# Side-chain changes in an antibody Fv against a Pasteurellaceae DUF4160 domain-containing protein

Target sequence: MPVILRFKGYVFFFYSNEGNPLEPAHIHVRNAESEAKFWLEPDISLARNDGFNSKELKEIFVIVETHRMQFTEAWYDYFS

Starting Fv, numbered sequentially along each chain: VH: EVQLVESGGGLVQPGGSLRLSCAASGYSISDNAQHWVRQAPGKGLEWIGGIYPVLGIPIFSPKFKGRFTISADTSKNTAYLQMNSLRAEDTAVYYCARYDYPRKKLYWGQGTLVTVSS VL: DIQMTQSPSSLSASVGDRVTITCRASSSVINFFLHWYQQKPGKAPKLLIYSTSRLASGVPSRFSGSRSGTDFTLTISSLQPEDFATYYCQQDNLYRTFGQGTKVEIK

Computed backbone of the complex, before any changes:
């Protein structure tokens, strides 16, 4: 489970075995209580939310948008 | 089946306003960005902007910022493009579009024609 | 913002030909956010390739995409009758920008 970014109490990561078959590039995010999945391509989109409220999702979206290049490059480096 | 239907096009005078609608079915717009793209007759594609409805965060091409706004009503599963201060060069077919991650497809509506003419 | 310069603007080809279309990005910061679309007359565009080289659902393997630096290439290995269309590249690093399009016509 590679961690890509720790920021504002959020952990952004990949699951190691997401590649059977490999999904489009995405990033998982968690805190102590909640987890979500965001698609990175061709657009940022919420795939799943388990426990984050609207304020938290807005904050996470801004972080994902700001780091989209980093997360996408990390995805292809890891799953290539 | 995923379907997008644009409506609200028509003839409008220069300087006028028009609101386009994109009614979605087969998915929830709350989970996905909705995009507007236009194509002038005989010309290429031009991205206008998009919105992530549940977060209410629009992103615009710099060309259209200030004259156009994008909004959504998740209870109606519908996105909107409000166009103000229209000019002749805004004459185009306007499409809405959305990527379907499960099907790995970009879905487009059939478009709605906007004509800006005296 | 990032401009996409697509070449050629049009080409004539025969069924069975290998066809190559190029998009050049105005900035070296575009890495993986390039996509290719096909549009037939009177129809909405259709996604062919996303993330430079990944085929969209239902797209035949004769279509491929590649990159060298800021130059992105769409290749059709053996042109079929249904491939006569206009092709657009598009980048989406923050904003979305389309190339001007390449019309592929029957020779």
């Amino acid at each position: 489970m590679p961690v890509i970014l720790r920021f504002k109490g959020y952990v952004f990561f990949f699951y190691s075995n997401e590649g059977n078959p490999l999904e489009p590039a995405h990033i998982h995010v968690r805190n102590a209580e909640s987890e979500a999945k965001f698609w990175l391509e061709p657009d940022i989109s919420l795939a799943r939310n388990d426990g984050f409220n609207s304020k938290e999702l807005k904050e996470i979206f801004v972080i994902v948008e700001t780091h989209r290049m980093q997360f996408t490059e990390a995805w292809y480096d890891y799953f290539s | 089946e995923v379907q997008l239907v644009e409506s609200g096009g028509g003839l409008v005078q220069p300087g006028g306003s028009l609101r386009l609608s994109c009614a979605a079915s087969g998915y929830s717009i709350s989970d996905n960005a909705q995009h507007w793209v236009r194509q002038a007759p005989g010309k290429g594609l031009e991205w206008i902007g998009g919105i992530y409805p549940v977060l209410g965060i629009p992103i615009f091409s710099p060309k259209f910022k200030g004259r156009f706004t994008i909004s959504a009503d998740t209870s109606k599963n519908t996105a909107y493009l409000q166009m103000n201060s229209l000019r002749a060069e805004d004459t185009a077919v306007y499409y809405c579009a959305r990527y379907d991650y499960p099907r790995k497809k970009l879905y487009w509506g059939q478009g709605t024609l906007v004509t800006v003419s005296s | 913002d990032i401009q996409m310069t697509q070449s050629p603007s049009s080409l004539s080809a025969s069924v069975g030909d290998r066809v190559t279309i190029t998009c050049r990005a105005s900035s070296s910061v575009i890495n993986f956010f390039l996509h290719w679309y096909q549009q037939k007359p009177g129809k909405a565009p259709k996604l062919l390739i996303y993330s430079t080289s990944r085929l969209a659902s239902g797209v035949p393997s004769r279509f491929s995409g590649s990159r060298s630096g800021t130059d992105f290439t769409l290749t059709i290995s053996s042109l079929q009758p249904e491939d006569f269309a206009t092709y657009y590249c598009q980048q989406d690093n923050l904003y979305r920008t389309f190339g001007q399009g390449t019309k592929v016509e029957i020779k």

All structures and binding effects described here are computed predictions, and none has been measured.

## Heavy Y52F, L55V and Y101W with light S51R

These four changes are predicted to weaken binding, so the starting design remains the parent. In the parent, heavy Y101 in CDR-H3 lies against target P24, W39, E41, P42 and S45, and light S51 hydrogen-bonds to target E41. Tryptophan and arginine may be too bulky here, but the candidate cannot be placed reliably enough to tell.

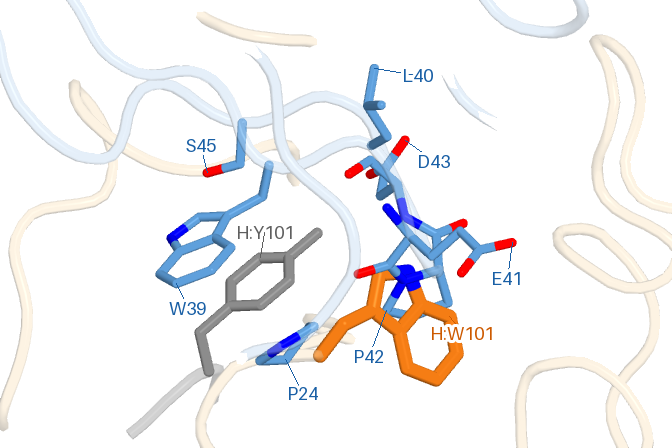
Heavy Y101W, overlaid on the parent's pose near target W39, E41 and P42, with the old side chain gray, the new one orange and target residues blue. Throughout, dashed lines are the polar contacts of just the one model drawn; the description keeps to bonds found in a majority of the models.

## Light S51R and R54P

Predicted affinity is lower with this CDR-L2 pair, and the parent stays. The changes remove the serine that bonds to target E41 and the arginine that rests on target Y76. Proline also restricts the backbone, though the uncertain pose leaves the cause open.

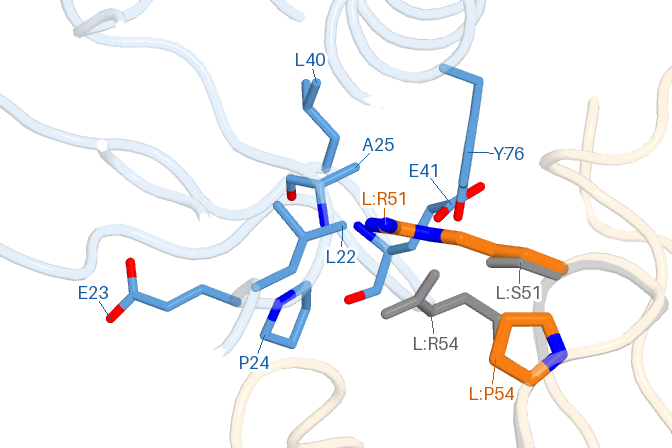
Light S51R and R54P, overlaid on the parent's pose near target E41 and Y76.

## Heavy Y52N with light D92N

The two asparagines are expected to reduce affinity and are dropped. Heavy Y52 only grazes target I44, whereas light D92 in CDR-L3 forms a salt bridge with target R68. A neutral amide cannot keep that charge pairing, a plausible cost, although no dependable pose emerges.

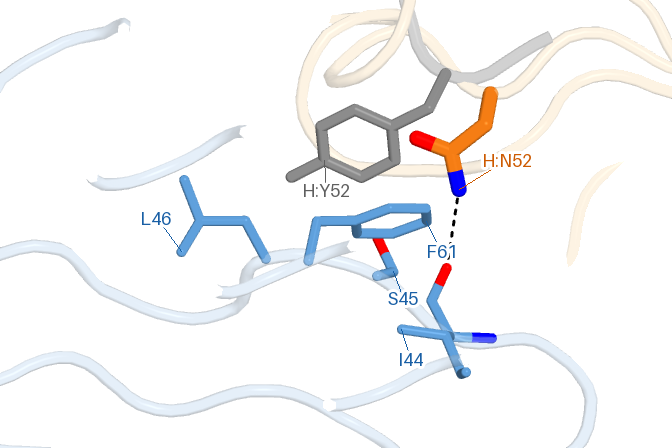
Heavy Y52N beside target I44, S45, L46 and F61.

## Heavy L55F, Y99F and Y101H with light V29L

This candidate is predicted to bind more tightly and becomes the parent. Heavy H101 covers less surface than tyrosine did, but keeps the hydrogen bonds to the backbone of target E41 and D43 and adds one to target S45. A compact, polar ring may suit this spot.

Heavy F99 still packs against target P42, and heavy F55 against target L57 and F61. Light L29 makes no lasting contact. Elsewhere, light Y50 settles against target E41 and P42, while light F32 leaves target E73 and Y76. No single change can be credited.

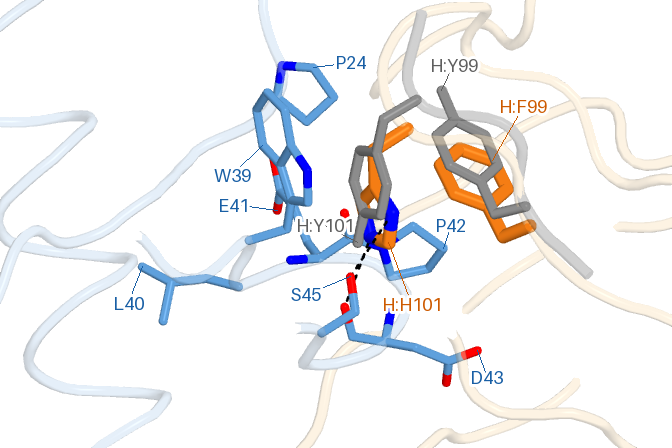
Heavy Y101H and Y99F among target W39, E41, P42, D43 and S45.

## Heavy I57Y, F99L and K104D with light I30L

This set is predicted to weaken binding greatly and is discarded, with no trustworthy pose. In the parent, heavy I57 meets target K58 and F61, heavy F99 meets target P42, and heavy K104 meets target P24. Losing the ring at heavy 99 may matter, as may adding a carboxylate near an acidic target loop.

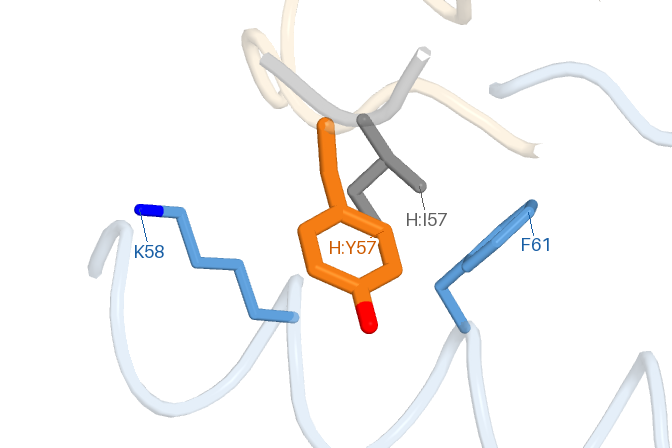
Heavy I57Y next to target K58 and F61.

## Light N31K and F32Y

Together these CDR-L1 changes are expected to enhance affinity, and both carry forward. The old residues merely brush target M69. Now light K31 forms a salt bridge with target E73, and light Y32 lies along target M69, T72, E73 and Y76. Charge pairing and broader packing on this helix probably outweigh the contacts lost between light Y50 and target E41 and between light R54 and target Y76.

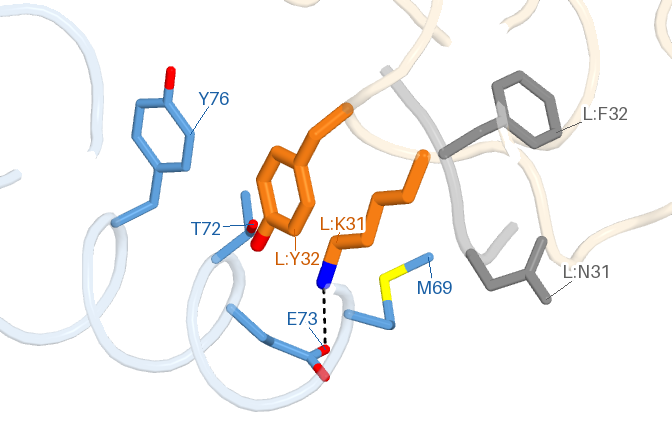
Light N31K and F32Y by target M69, T72, E73 and Y76, with the old binder overlaid on the new pose.

## Heavy F99E and K104M with light L29V and Y32N

Predicted affinity is much lower here, so the parent is kept. The modelled placement is unreliable, but two rings that pack in the parent are gone: heavy F99 on target P42 and light Y32 on the target helix. Glutamate at heavy 99 could also be repelled by target E41 and D43.

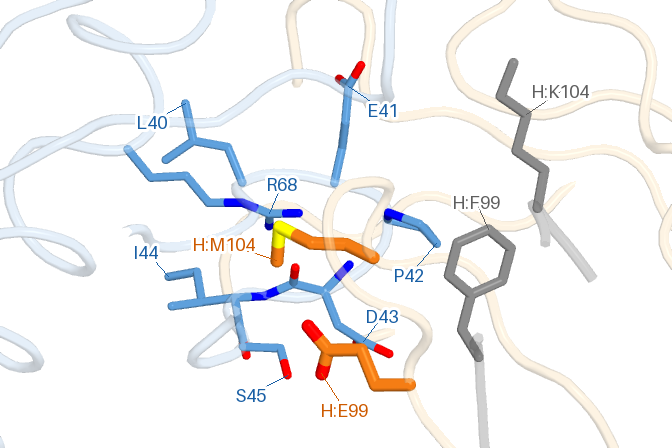
Heavy K104M and F99E, overlaid on the parent's pose near target E41, P42 and D43.

## Heavy S30L and N32D

This CDR-H1 pair is predicted to be deleterious and is not kept. Heavy 30 has no stable target contact as either residue, and heavy 32 trades a marginal contact with target S45 for one with target P42. Light R96 comes close to the like-charged target R68, but the contacts offer little other explanation.

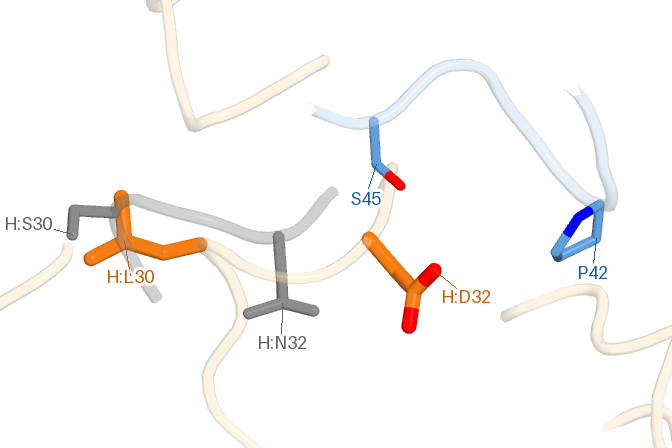
Heavy N32D and S30L near target P42 and S45.

## Heavy Y52F and F55L with light L29I and R54Y

The candidate is predicted to bind more weakly than the parent, which stands. In CDR-H2, heavy F52 keeps target I44 and F61 and adds D43, while heavy 55 shifts from target F38, L46 and F61 to L57 and F61. Light I29 stays peripheral, and light Y54 loses arginine's faint contacts with target L22 and Y76. Leucine may fill the hydrophobic patch less well than phenylalanine.

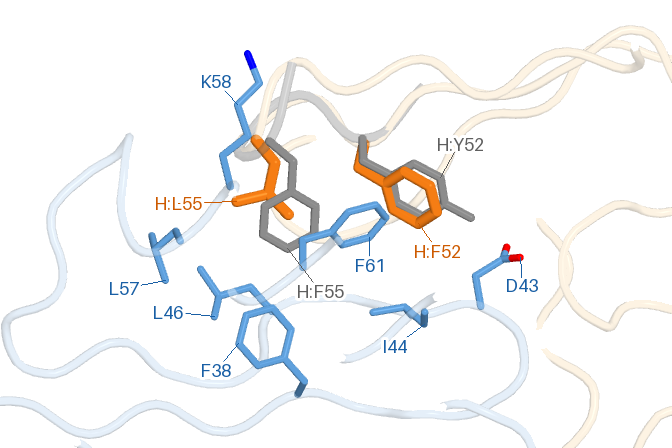
Heavy F55L and Y52F among target F38, I44, L46, L57 and F61.

## Heavy K104Y with light Y32W, D92S and R96S

These changes are expected to reduce affinity and are set aside. Heavy Y104 gains a hydrogen bond to the backbone of target L22, and light S92 one to that of target P42. However, light W32 misses target M69, and two salt bridges disappear: light D92 with target R68, and light R96 with target D43. The new bonds apparently do not compensate.

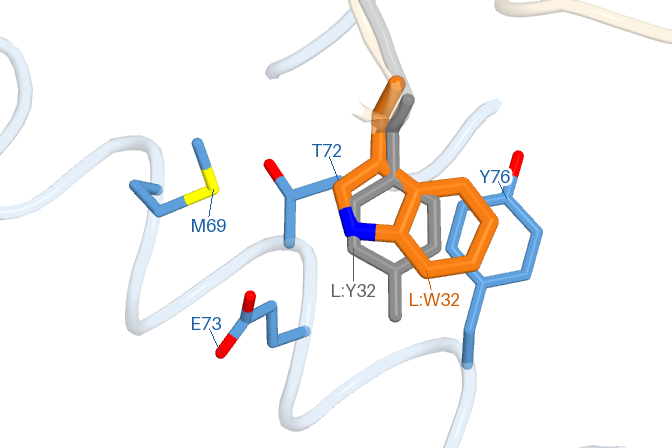
Light Y32W beside target M69, T72, E73 and Y76.

## Heavy N32D, V54L and K104A with light L94T

This combination is predicted to strengthen binding and becomes the parent. Heavy D32 now hydrogen-bonds to target S45, a bond absent when the same change accompanied heavy S30L, so its value seems to depend on context. Heavy L54 remains marginal near target L46, and light T94 loses a faint contact with target E65.

Heavy A104 gives up target P24, which light R54 picks up, perhaps because there is more room. Heavy H101 gains target P42, while light R96 approaches target R68.

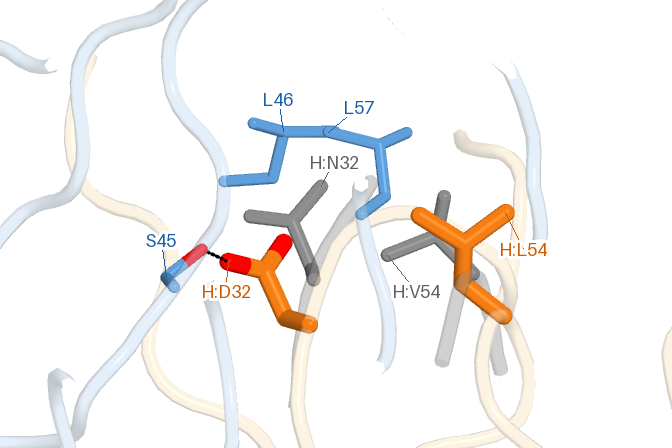
Heavy V54L and N32D near target S45, L46 and L57.

## Heavy F99D with light D92T

The pair is predicted to be strongly deleterious and is rejected. Heavy D99 replaces the ring on target P42 with a charge, and light T92 cannot form the salt bridge to target R68. Either could be responsible, since the model finds no convincing arrangement.

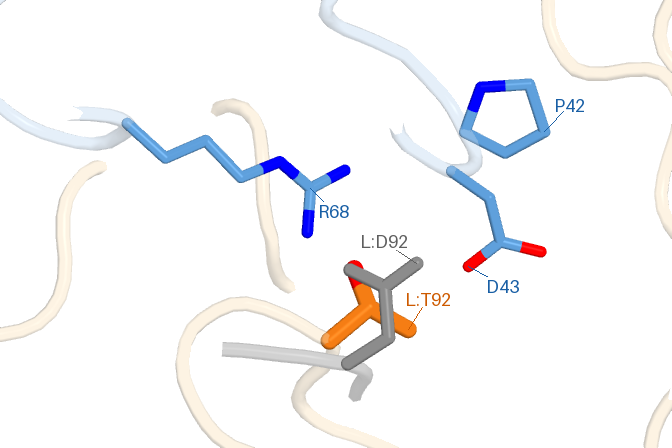
Light D92T near target P42, D43 and R68.

## Heavy Y52F, F55L and I59H with light N93H

Predicted affinity falls, leaving the parent in place. Heavy L55 retains target L57, K58 and F61, and heavy F52 adds target S45 and L46 to F61. Neither new histidine makes a firm contact. Heavy H101 gains a bond to the target D43 backbone but stops packing on target P42, and light R54 leaves target P24. The contacts do not clearly explain the result.

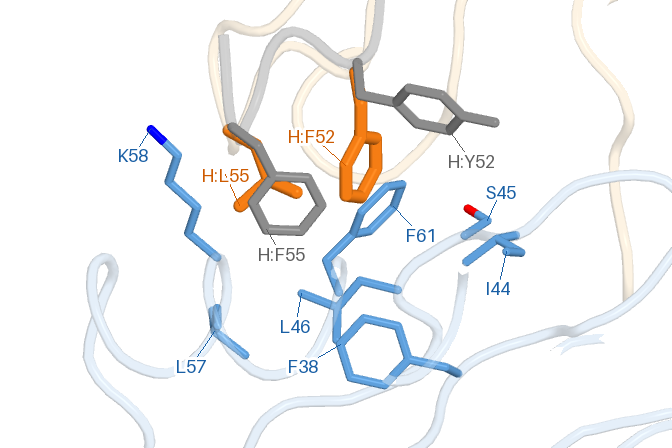
Heavy F55L and Y52F among target S45, L46, L57, K58 and F61.

## Heavy D100E with light R96S

These two changes are predicted to be beneficial and enter the parent. Heavy 100 has no steady target contact before or after. Light S96 gives up arginine's salt bridge to target D43, but also ends its unfavorable approach to target R68.

Target D43 now packs against heavy F99, hydrogen-bonds to heavy H101 and no longer sits near the like-charged light D92. This rearrangement may outweigh the losses, which include the heavy H101 bond to the target E41 backbone. Unlike the earlier candidate with light R96S, this one keeps light D92.

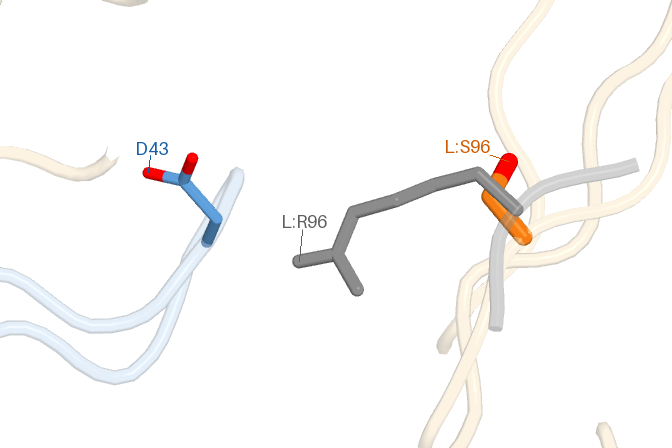
Light R96S beside target D43.

## Heavy D31N and L54F with light I30Y and F33L

This set is predicted to weaken binding, and the parent is retained. Heavy N31 packs on target L46 but loses the backbone hydrogen bonds to target S45 and L46. Light L33 reaches only target M69, where phenylalanine also covered R68 and T72. New packing by heavy F54 on target S54 and L57, and by light Y30 on target M69, seems insufficient to offset this.

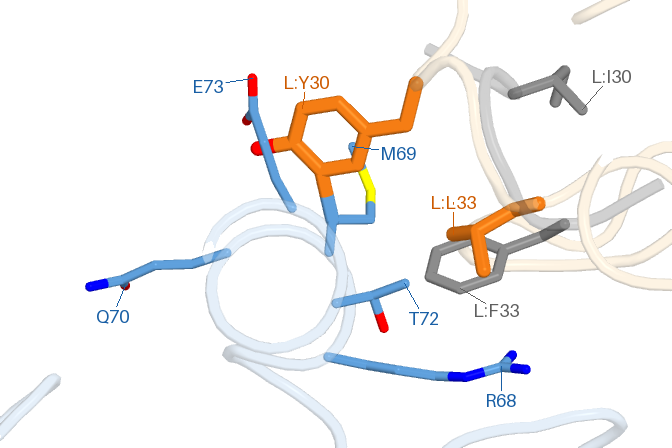
Light F33L and I30Y by target R68, M69 and T72.

## Heavy L54V and F55V with light F33Y and Y50T

The candidate is predicted to bind far more weakly and is not adopted. Its pose is unresolved, but it removes two rings used by the parent: heavy F55 on target L57, K58 and F61, and framework residue light Y50 on target E41 and P42. Short, branched side chains probably cannot span those surfaces.

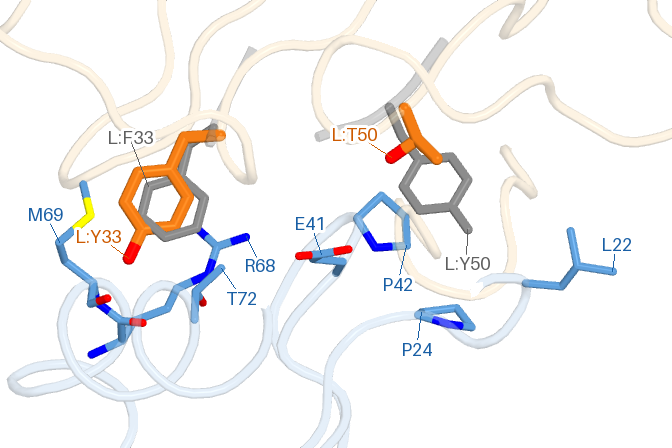
Light F33Y and Y50T, overlaid on the parent's pose near target E41, P42, R68, M69 and T72.

## Heavy D31F and Y52A

A large reduction in affinity is expected from this pair, so the parent stays. The Fv docks differently: heavy F31 lies on target D43 instead of bonding to target S45 and L46, and heavy A52 moves from target I44 and F61 to V62 and E65. The original residues may help hold the pose.

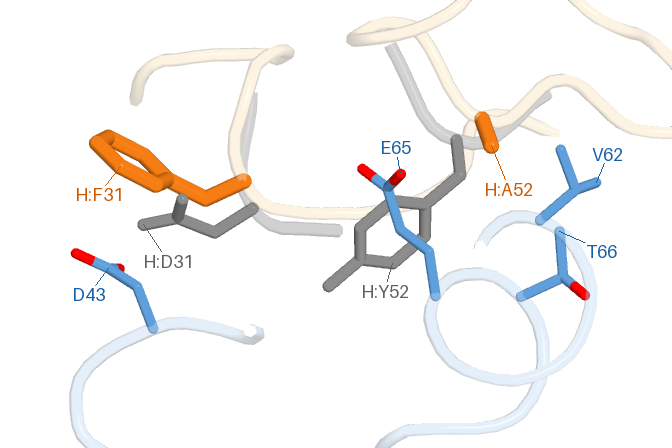
Heavy Y52A and D31F near target D43, V62 and E65, with the old binder overlaid on the new pose.

## The resulting design and what the target favors

The best design is the candidate that introduces heavy D100E and light R96S. It also carries heavy N32D, V54L, L55F, Y99F, Y101H and K104A, and light V29L, N31K, F32Y and L94T. Its interface is modelled with confidence, and its predicted affinity is much higher than the starting design's.

Final Fv: VH: EVQLVESGGGLVQPGGSLRLSCAASGYSISDDAQHWVRQAPGKGLEWIGGIYPLFGIPIFSPKFKGRFTISADTSKNTAYLQMNSLRAEDTAVYYCARFEHPRAKLYWGQGTLVTVSS VL: DIQMTQSPSSLSASVGDRVTITCRASSSLIKYFLHWYQQKPGKAPKLLIYSTSRLASGVPSRFSGSRSGTDFTLTISSLQPEDFATYYCQQDNTYSTFGQGTKVEIK

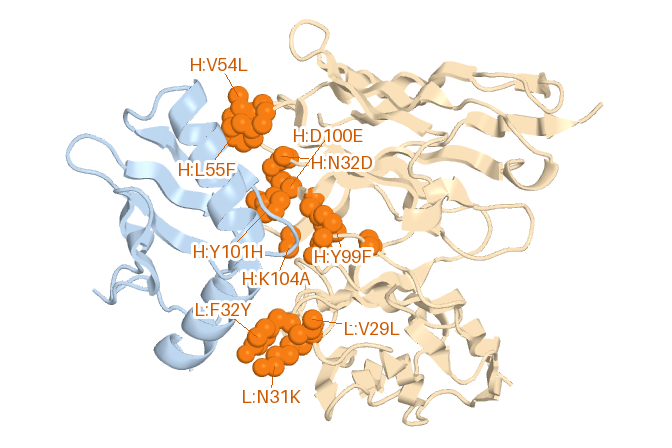
The whole final complex, with the target pale blue, the binder pale orange and side chains that differ from the start as orange spheres.

Because changes come in groups, the preferences at each position are inferences. Around target E41 to L46, the predictions favor rings at heavy 99 and light 50 against target P42. They also favor hydrogen-bonding partners: heavy H35 and H101 for target D43, heavy D32 for target S45, a small light S51 for target E41, and the heavy D31 backbone for target S45 and L46. Light R54 adds a salt bridge to target E41.

On the helices, the predictions favor aromatic heavy Y52 and F55 with heavy I57 around target F61, and light Y32 and F33 across target M69 and T72. Opposite charges complete this face, with light K31 at target E73 and light D92 at target R68.

The predictions argue against acidic or aliphatic residues at heavy 99, arginine at light 51, removing the charge at light 92 and shrinking the rings that pack on the target. A salt bridge may be dispensable when, as with light R96, the same side chain also approaches a like charge.